The target is an acyl carrier protein from Nocardiaceae.

Target sequence: MTIDDELRAIVAKTTGLQASDLADEDHVHDHLGLSSLDLIAVYGYFEDKYEISISDSEADEVLTLLQLQQLIQSKAAAGSQC

Starting nanobody binder, numbered sequentially along the chain: QVQLAETGGGLVQPGGARTLSCAASESDVDMAYVGWYRQAPGKPRELVAEILGEDLTSYGDSLKGRFTISRDNAANTVNLQMNNLAPEDTALYYCNAIIFLGRRFRKYWGQGTQVTVSS

Structure prediction before any mutation:
Amino acid sequence: MTIDDELRAIVAKTTGLQASDLADEDHVHDHLGLSSLDLIAVYGYFEDKYEISISDSEADEVLTLLQLQQLIQSKAAAGSQC
Amino acid sequence: QVQLAETGGGLVQPGGARTLSCAASESDVDMAYVGWYRQAPGKPRELVAEILGEDLTSYGDSLKGRFTISRDNAANTVNLQMNNLAPEDTALYYCNAIIFLGRRFRKYWGQGTQVTVSS
Repeated sequence: MTIDDELRAIVAKTTGLQASDLADEDHVHDHLGLSSLDLIAVYGYFEDKYEISISDSEADEVLTLLQLQQLIQSKAAAGSQC
Repeated sequence: QVQLAETGGGLVQPGGARTLSCAASESDVDMAYVGWYRQAPGKPRELVAEILGEDLTSYGDSLKGRFTISRDNAANTVNLQMNNLAPEDTALYYCNAIIFLGRRFRKYWGQGTQVTVSS
């Protein structure tokens, strides 16, 4: 499964929305209704699964679902390089 | 305190089949992600199959078509059906779950169940 597939499933679980209804341009707070605590949970899933760390400064730059996916993809790729 | 239990391991003949099961010690927990991994002596751990949510699945490339992961919602288990087993499938098989509890995700590993394929 891809990071995009996982992210959409995890966001759907935390929000109660359908994964198929999430759009790349949706704002995580304004359109998707993710609170700061919801985002902490979303990041926590990926940090645990991929054994990575996402800093507050990295997270602060995320506005849209696509930006969230790109950040997670970047961190997961960097953490797995051996 | 949540613990994972793997069952279904043992000795099997080449060409045989096995079903492994992964269950949480608490029957009402949401195992949002479950992955089956295996490790044979002298080899790296590898992903066998994984499931996220109801039906988002993925398999190790060499295992496609022989292995099937599924949820049993009535039993609250995640099962790995293994068919046409060969000696190279001999390994310790581990369940990894990421459980959504208290609005947080937490990762758990089982202790593993041995599958040994020998003539």

All structures and binding effects here are predicted by computation, not measured.

What does E50->L do, given that binder E50 lies against target M1 and forms a salt bridge with target K49?

Prediction: Computed binding goes down sharply, and the starting design remains the parent sequence, on which mutations are made. The mutant cannot be placed reliably on the target. Leucine probably suits this spot poorly because it offers no polar partner for the lysine or the chain's amino end.

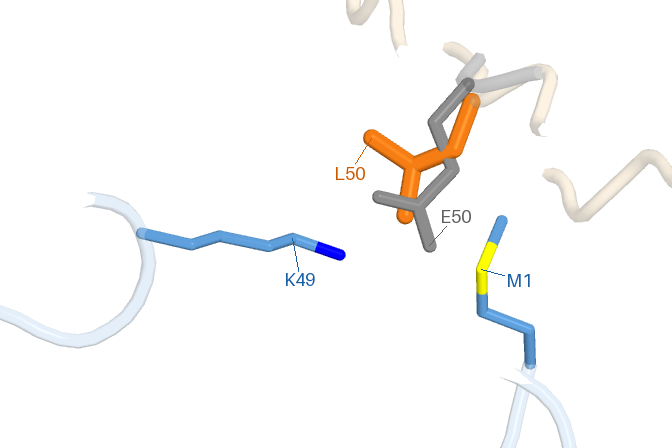
E50->L overlaid on the parent pose near M1 and K49, with the old side chain gray, the new one orange and target residues blue. Dashes in these pictures mark polar contacts in a single prediction; the text counts only contacts that most of the models share.

Binder S58 hydrogen-bonds to the backbone of target M1, and binder F105 rests on target I10, K13, A41 and Y45. What follows from S58->T + F105->I?

Prediction: Computed binding goes far down, so the parent sequence stays. No dependable pose emerges. Isoleucine may be unable to span the helical surface that the ring covers, though the threonine could also contribute.

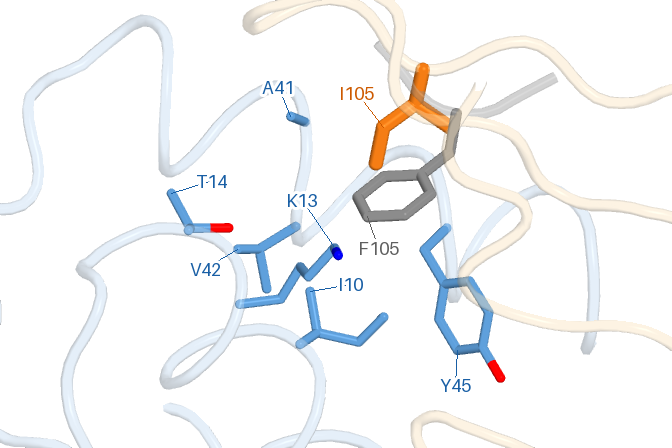
F105->I with target I10, K13, T14, A41, V42 and Y45.

How does E54->N + I98->F fare, when binder E54 has no steady contact and binder I98 touches target Y45 and K49?

Prediction: Computed binding goes up, and this mutant becomes the parent sequence. F98 reaches target D48 as well as Y45 and K49, while N54 grazes target A9 and A19. Among other shifts, binder K107 gains a salt bridge to target D48, and binder E50 loses its bridge to target K49. The broader ring plausibly covers the helix better, but this pair alone cannot assign credit.

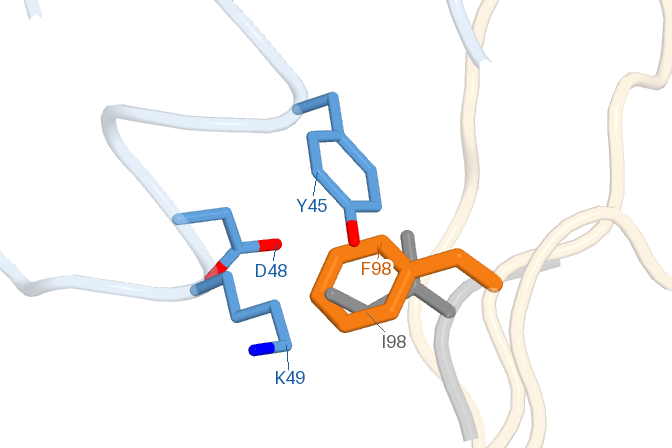
I98->F with target Y45, D48 and K49.

Binder T57 grazes target M1, F105 contacts target I10, K13, T14, A41 and Y45, and K107 pairs with target D48. What about T57->W + F105->E + K107->M?

Prediction: Computed binding goes down steeply, and the mutant is dropped. The pose shifts, with W57 making no lasting contact, E105 keeping only target A41, and M107 lying along target Y45, D48 and K49. Replacing a ring with a charge on a largely nonpolar patch is a likely cost, though it is not isolated.

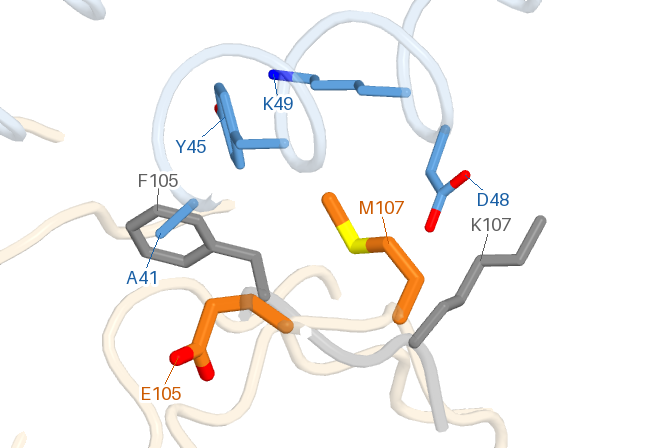
F105->E + K107->M with target A41, Y45, D48 and K49, the parent binder overlaid on the mutant pose.

What happens with F98->I alone, which replaces the binder ring lying on target Y45, D48 and K49?

Prediction: Computed binding goes down by a large margin, so F98 stays. Isoleucine holds target Y45 and K49 but misses D48, whose backbone regains a hydrogen bond from binder K107. Because N54 is still present, this reversal suggests that phenylalanine mattered in the earlier gain, probably through its wider reach.

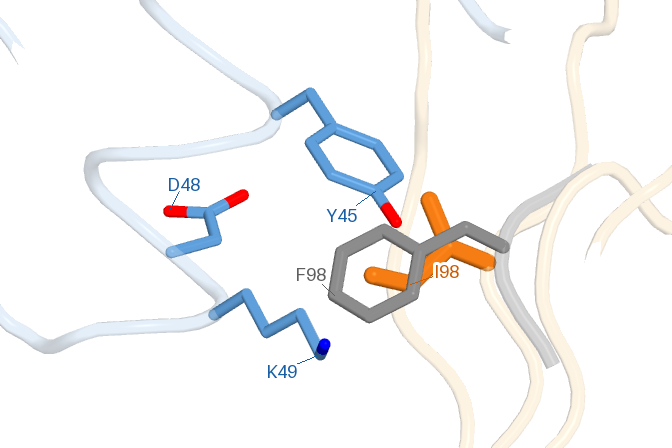
F98->I with target Y45, D48 and K49.

Binder L56 sits against target M1 and D5. What is the effect of L56->R?

Prediction: The parent sequence is kept, as computed binding goes down sharply. The mutant has no reliable placement. Arginine could in principle pair with target D5, but its long, charged side chain may fit poorly beside the methionine. A nearby opposite charge does not guarantee a gain.

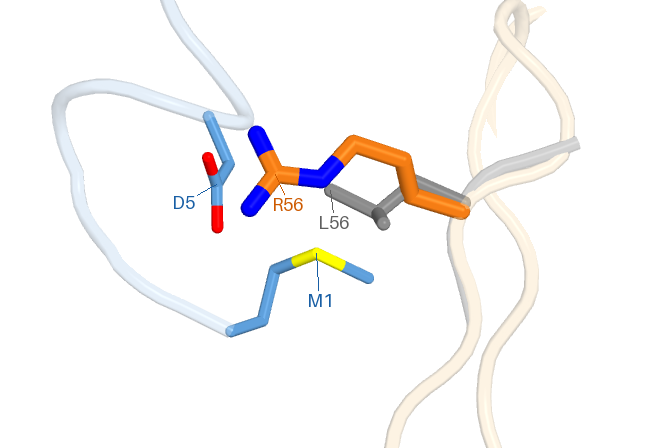
L56->R overlaid on the parent pose, with target M1 and D5.

Binder L52 touches target M1, D5, E6 and A9, L56 shares the first two, and F100 meets target K13 and T14. How does L52->F + L56->A + F100->Y compare?

Prediction: Computed binding goes far down, and none of the mutations is kept. Y100 preserves its position's contacts, but F52 loses target D5 and A9, and A56 loses D5. Binder E50 and S58 also let go of target M1. Reshaping the two leucines seems to loosen CDR2 around the start of the target chain.

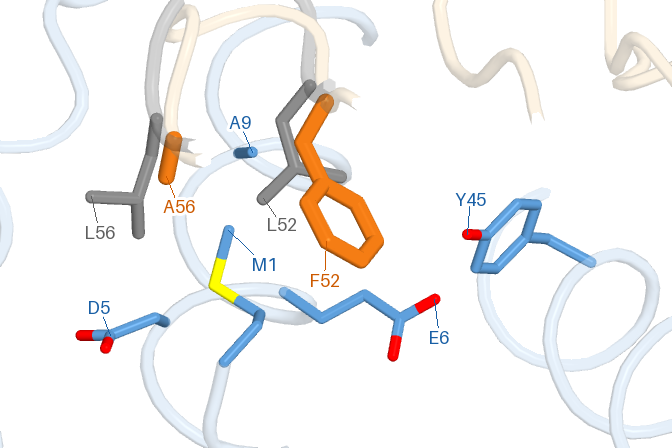
L52->F + L56->A with target M1, D5, E6, A9 and Y45.

What does F98->A do at the binder position facing target Y45, D48 and K49?

Prediction: Computed binding goes down heavily, leaving the parent sequence unchanged. There is no trustworthy pose to inspect, but a methyl group presumably leaves bare much of the surface that phenylalanine covers, in keeping with the isoleucine result.

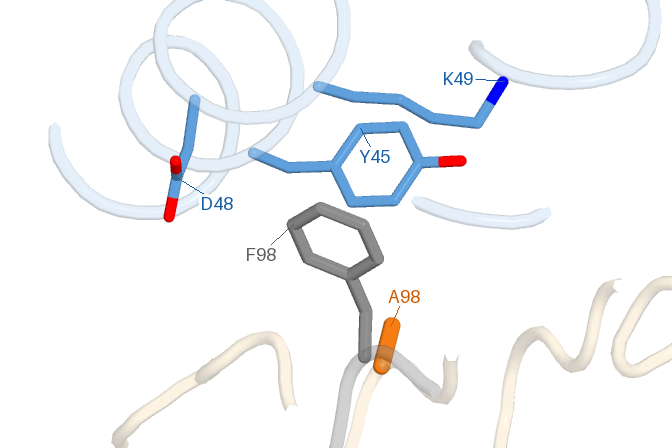
F98->A overlaid on the parent pose, with target Y45, D48 and K49.

Binder K107 leans on target D48 and forms a salt bridge with it. Which way does K107->Q move the result?

Prediction: Computed binding goes up, and Q107 enters the parent sequence. Glutamine only brushes target D48, but binder E50 recovers its salt bridge with target K49, and binder R103 gains a hydrogen bond to the backbone of target T14. Salt bridges exposed to water often contribute little, and releasing this one may let the binder settle better elsewhere.

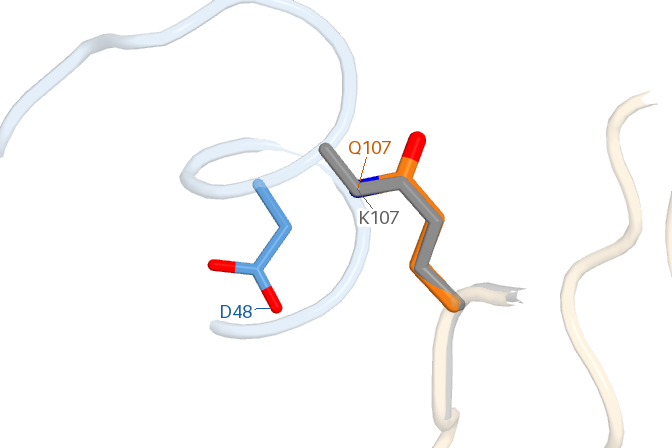
K107->Q with target D48.

Binder Y33 and F98 both contact target Y45 and K49, with F98 also on target D48. What comes of Y33->N + F98->K?

Prediction: Computed binding goes down sharply, and both rings are retained. No convincing pose is found. The mutant probably strips the aromatic cover from target Y45 and may put a positive charge near target K49, though the two mutations cannot be weighed separately.

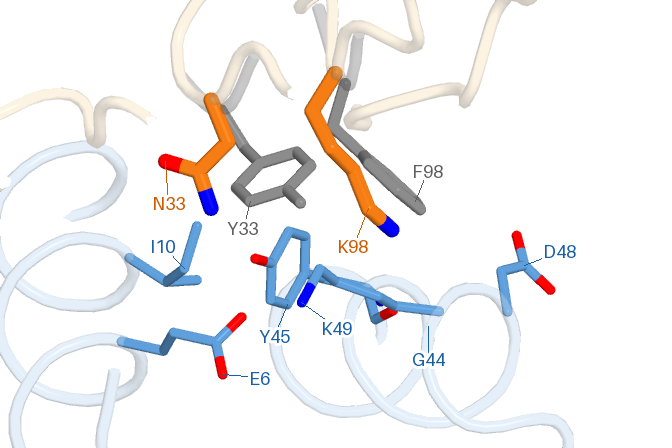
Y33->N + F98->K overlaid on the parent pose, with target E6, I10, G44, Y45, D48 and K49.

Binder N54 skims target A9 and A19, while R103 bonds to the backbone of target T14 and pairs with target D38. What does N54->W + R103->H bring?

Prediction: Computed binding goes down, so the parent sequence stands. W54 finds no steady partner, and H103 trades both polar links for contact with target L37. Binder D30 and F100 also stop resting on target K13. Histidine, shorter and mostly neutral, likely cannot replace arginine here, although the tryptophan may share responsibility.

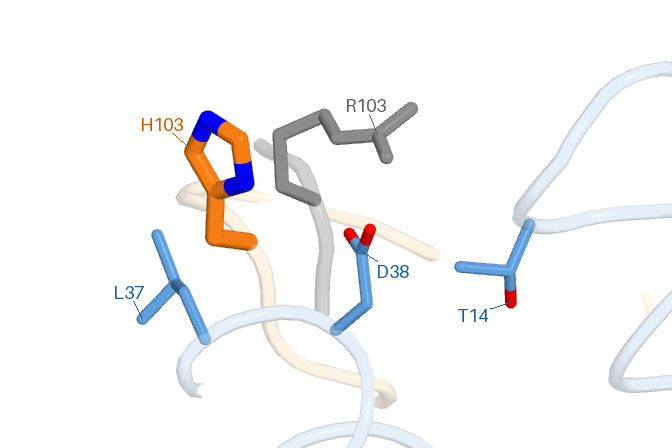
R103->H with target T14, L37 and D38.

How does Y33->I + L56->V + Q107->H fare, with binder Y33 on target Y45 and K49, L56 on target M1 and D5, and Q107 grazing target D48?

Prediction: This mutant is set aside, with computed binding far down. I33 touches target I10 and Y45 but loses K49, V56 keeps only target M1, and H107 still just brushes D48. Binder E50 leaves target M1 and sits near target E6. Lost packing and repulsion between these glutamates could both contribute.

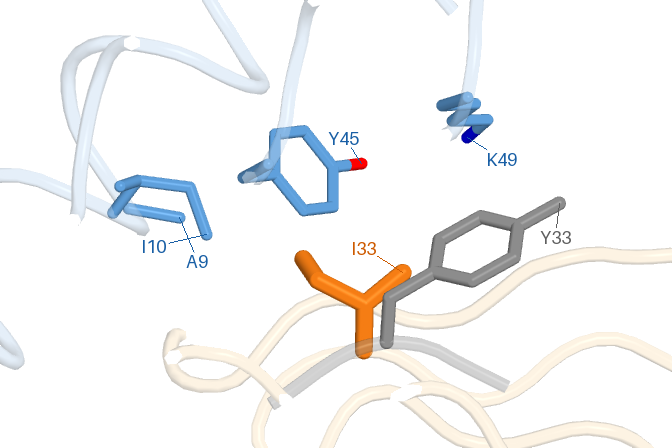
Y33->I with target A9, I10, Y45 and K49.

Binder R104 lightly touches target A41, while Y33 and F98 share target Y45 and K49. What is expected of Y33->H + F98->I + R104->Y?

Prediction: Computed binding goes down steeply, and nothing is carried forward. The pose is too uncertain to give contacts. F98->I is already costly alone in an earlier parent sequence and may suffice to explain this, so little can be learned about the other two mutations.

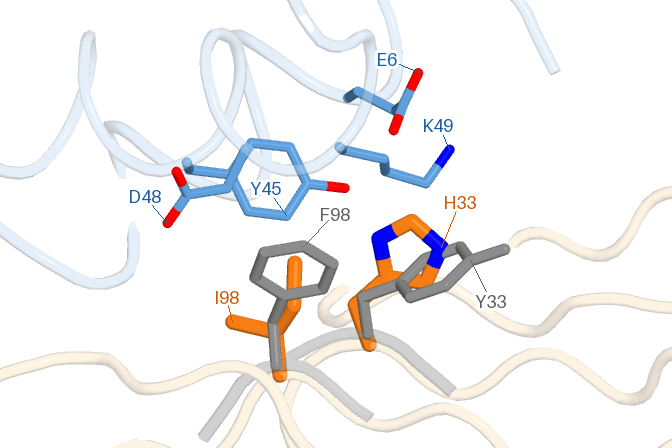
Y33->H + F98->I overlaid on the parent pose, with target E6, Y45, D48 and K49.

Binder D30 forms a salt bridge with target K13, N54 skims target A9 and A19, and S58 bonds to the backbone of target M1. What about D30->E + N54->L + S58->V?

Prediction: Computed binding goes down greatly, and the parent sequence holds. No clear arrangement emerges. Valine lacks serine's hydroxyl, and the longer glutamate may misplace its charge, but either explanation is tentative.

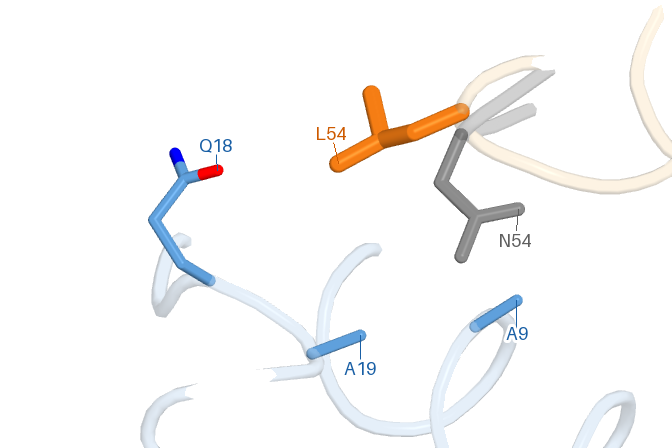
N54->L overlaid on the parent pose, with target A9, Q18 and A19.

Binder A32 only grazes target I10, and binder I51 and G53 have no steady contacts. What does A32->V + I51->T + G53->D do?

Prediction: Computed binding goes up, and all three mutations join the parent sequence. V32 presses against target K13, D53 forms a salt bridge with it, and T51 brushes target M1, while binder F100 and F105 lose target T14. The gain may come from matching both parts of the lysine, its hydrocarbon stem and its charged tip, though no mutation is tested alone.

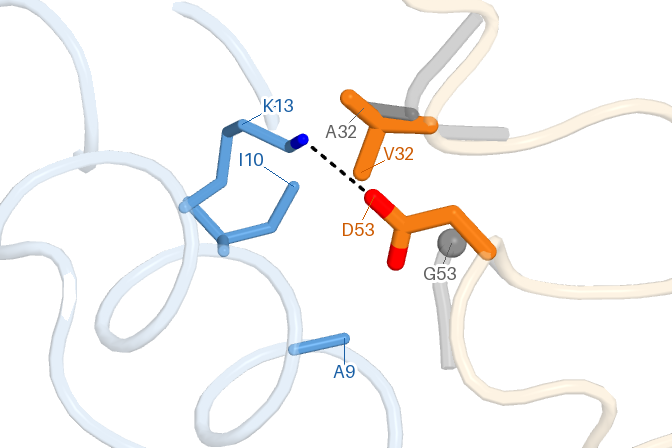
A32->V + G53->D with target A9, I10 and K13.

What happens when F98->H puts a different binder ring opposite target Y45, D48 and K49?

Prediction: Computed binding goes down sharply, and phenylalanine stays. H98 retains only target K49, and binder F105 loses target A41. Being aromatic is apparently not enough, as this site seems to prefer the larger, less polar ring.

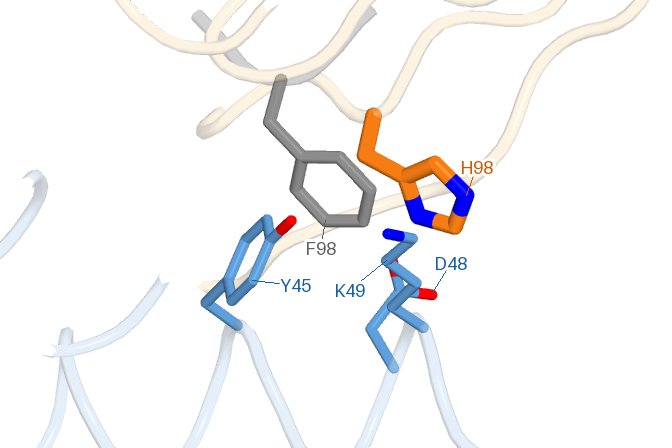
F98->H with target Y45, D48 and K49.

The best design overall carries A32->V + I51->T + G53->D + E54->N + I98->F + K107->Q. Its computed binding is far above that of the start, and its interface is predicted with confidence.

Final sequence: QVQLAETGGGLVQPGGARTLSCAASESDVDMVYVGWYRQAPGKPRELVAETLDNDLTSYGDSLKGRFTISRDNAANTVNLQMNNLAPEDTALYYCNAFIFLGRRFRQYWGQGTQVTVSS

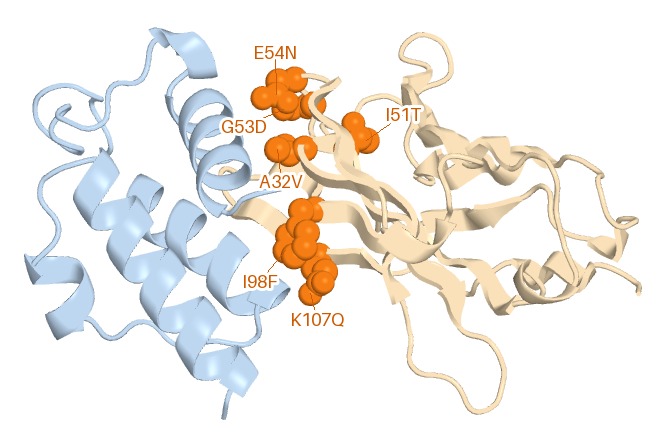
The whole final complex, with the target pale blue, the binder pale orange and side chains that differ from the start as orange spheres.

Against this target, the predictions favor aromatic cover around target Y45 from binder Y33, F98 and F105. The evidence is firmest at 98, where phenylalanine outperforms isoleucine, alanine and histidine, whereas 33 and 105 are only changed alongside other positions. They also favor surrounding target K13 with nonpolar side chains (binder V32, F100 and F105) and acidic ones (binder D30 and D53).

Near target M1 and D5, the preferred binder keeps leucines at 52 and 56, with E50 and S58 hydrogen-bonding to the M1 backbone. Binder R103 supplies a long, positive link to target T14 and D38, while neutral glutamine is favored over lysine at 107. The predictions argue against shrinking or charging the central aromatic residues, putting leucine at binder position 50, or putting arginine at 56.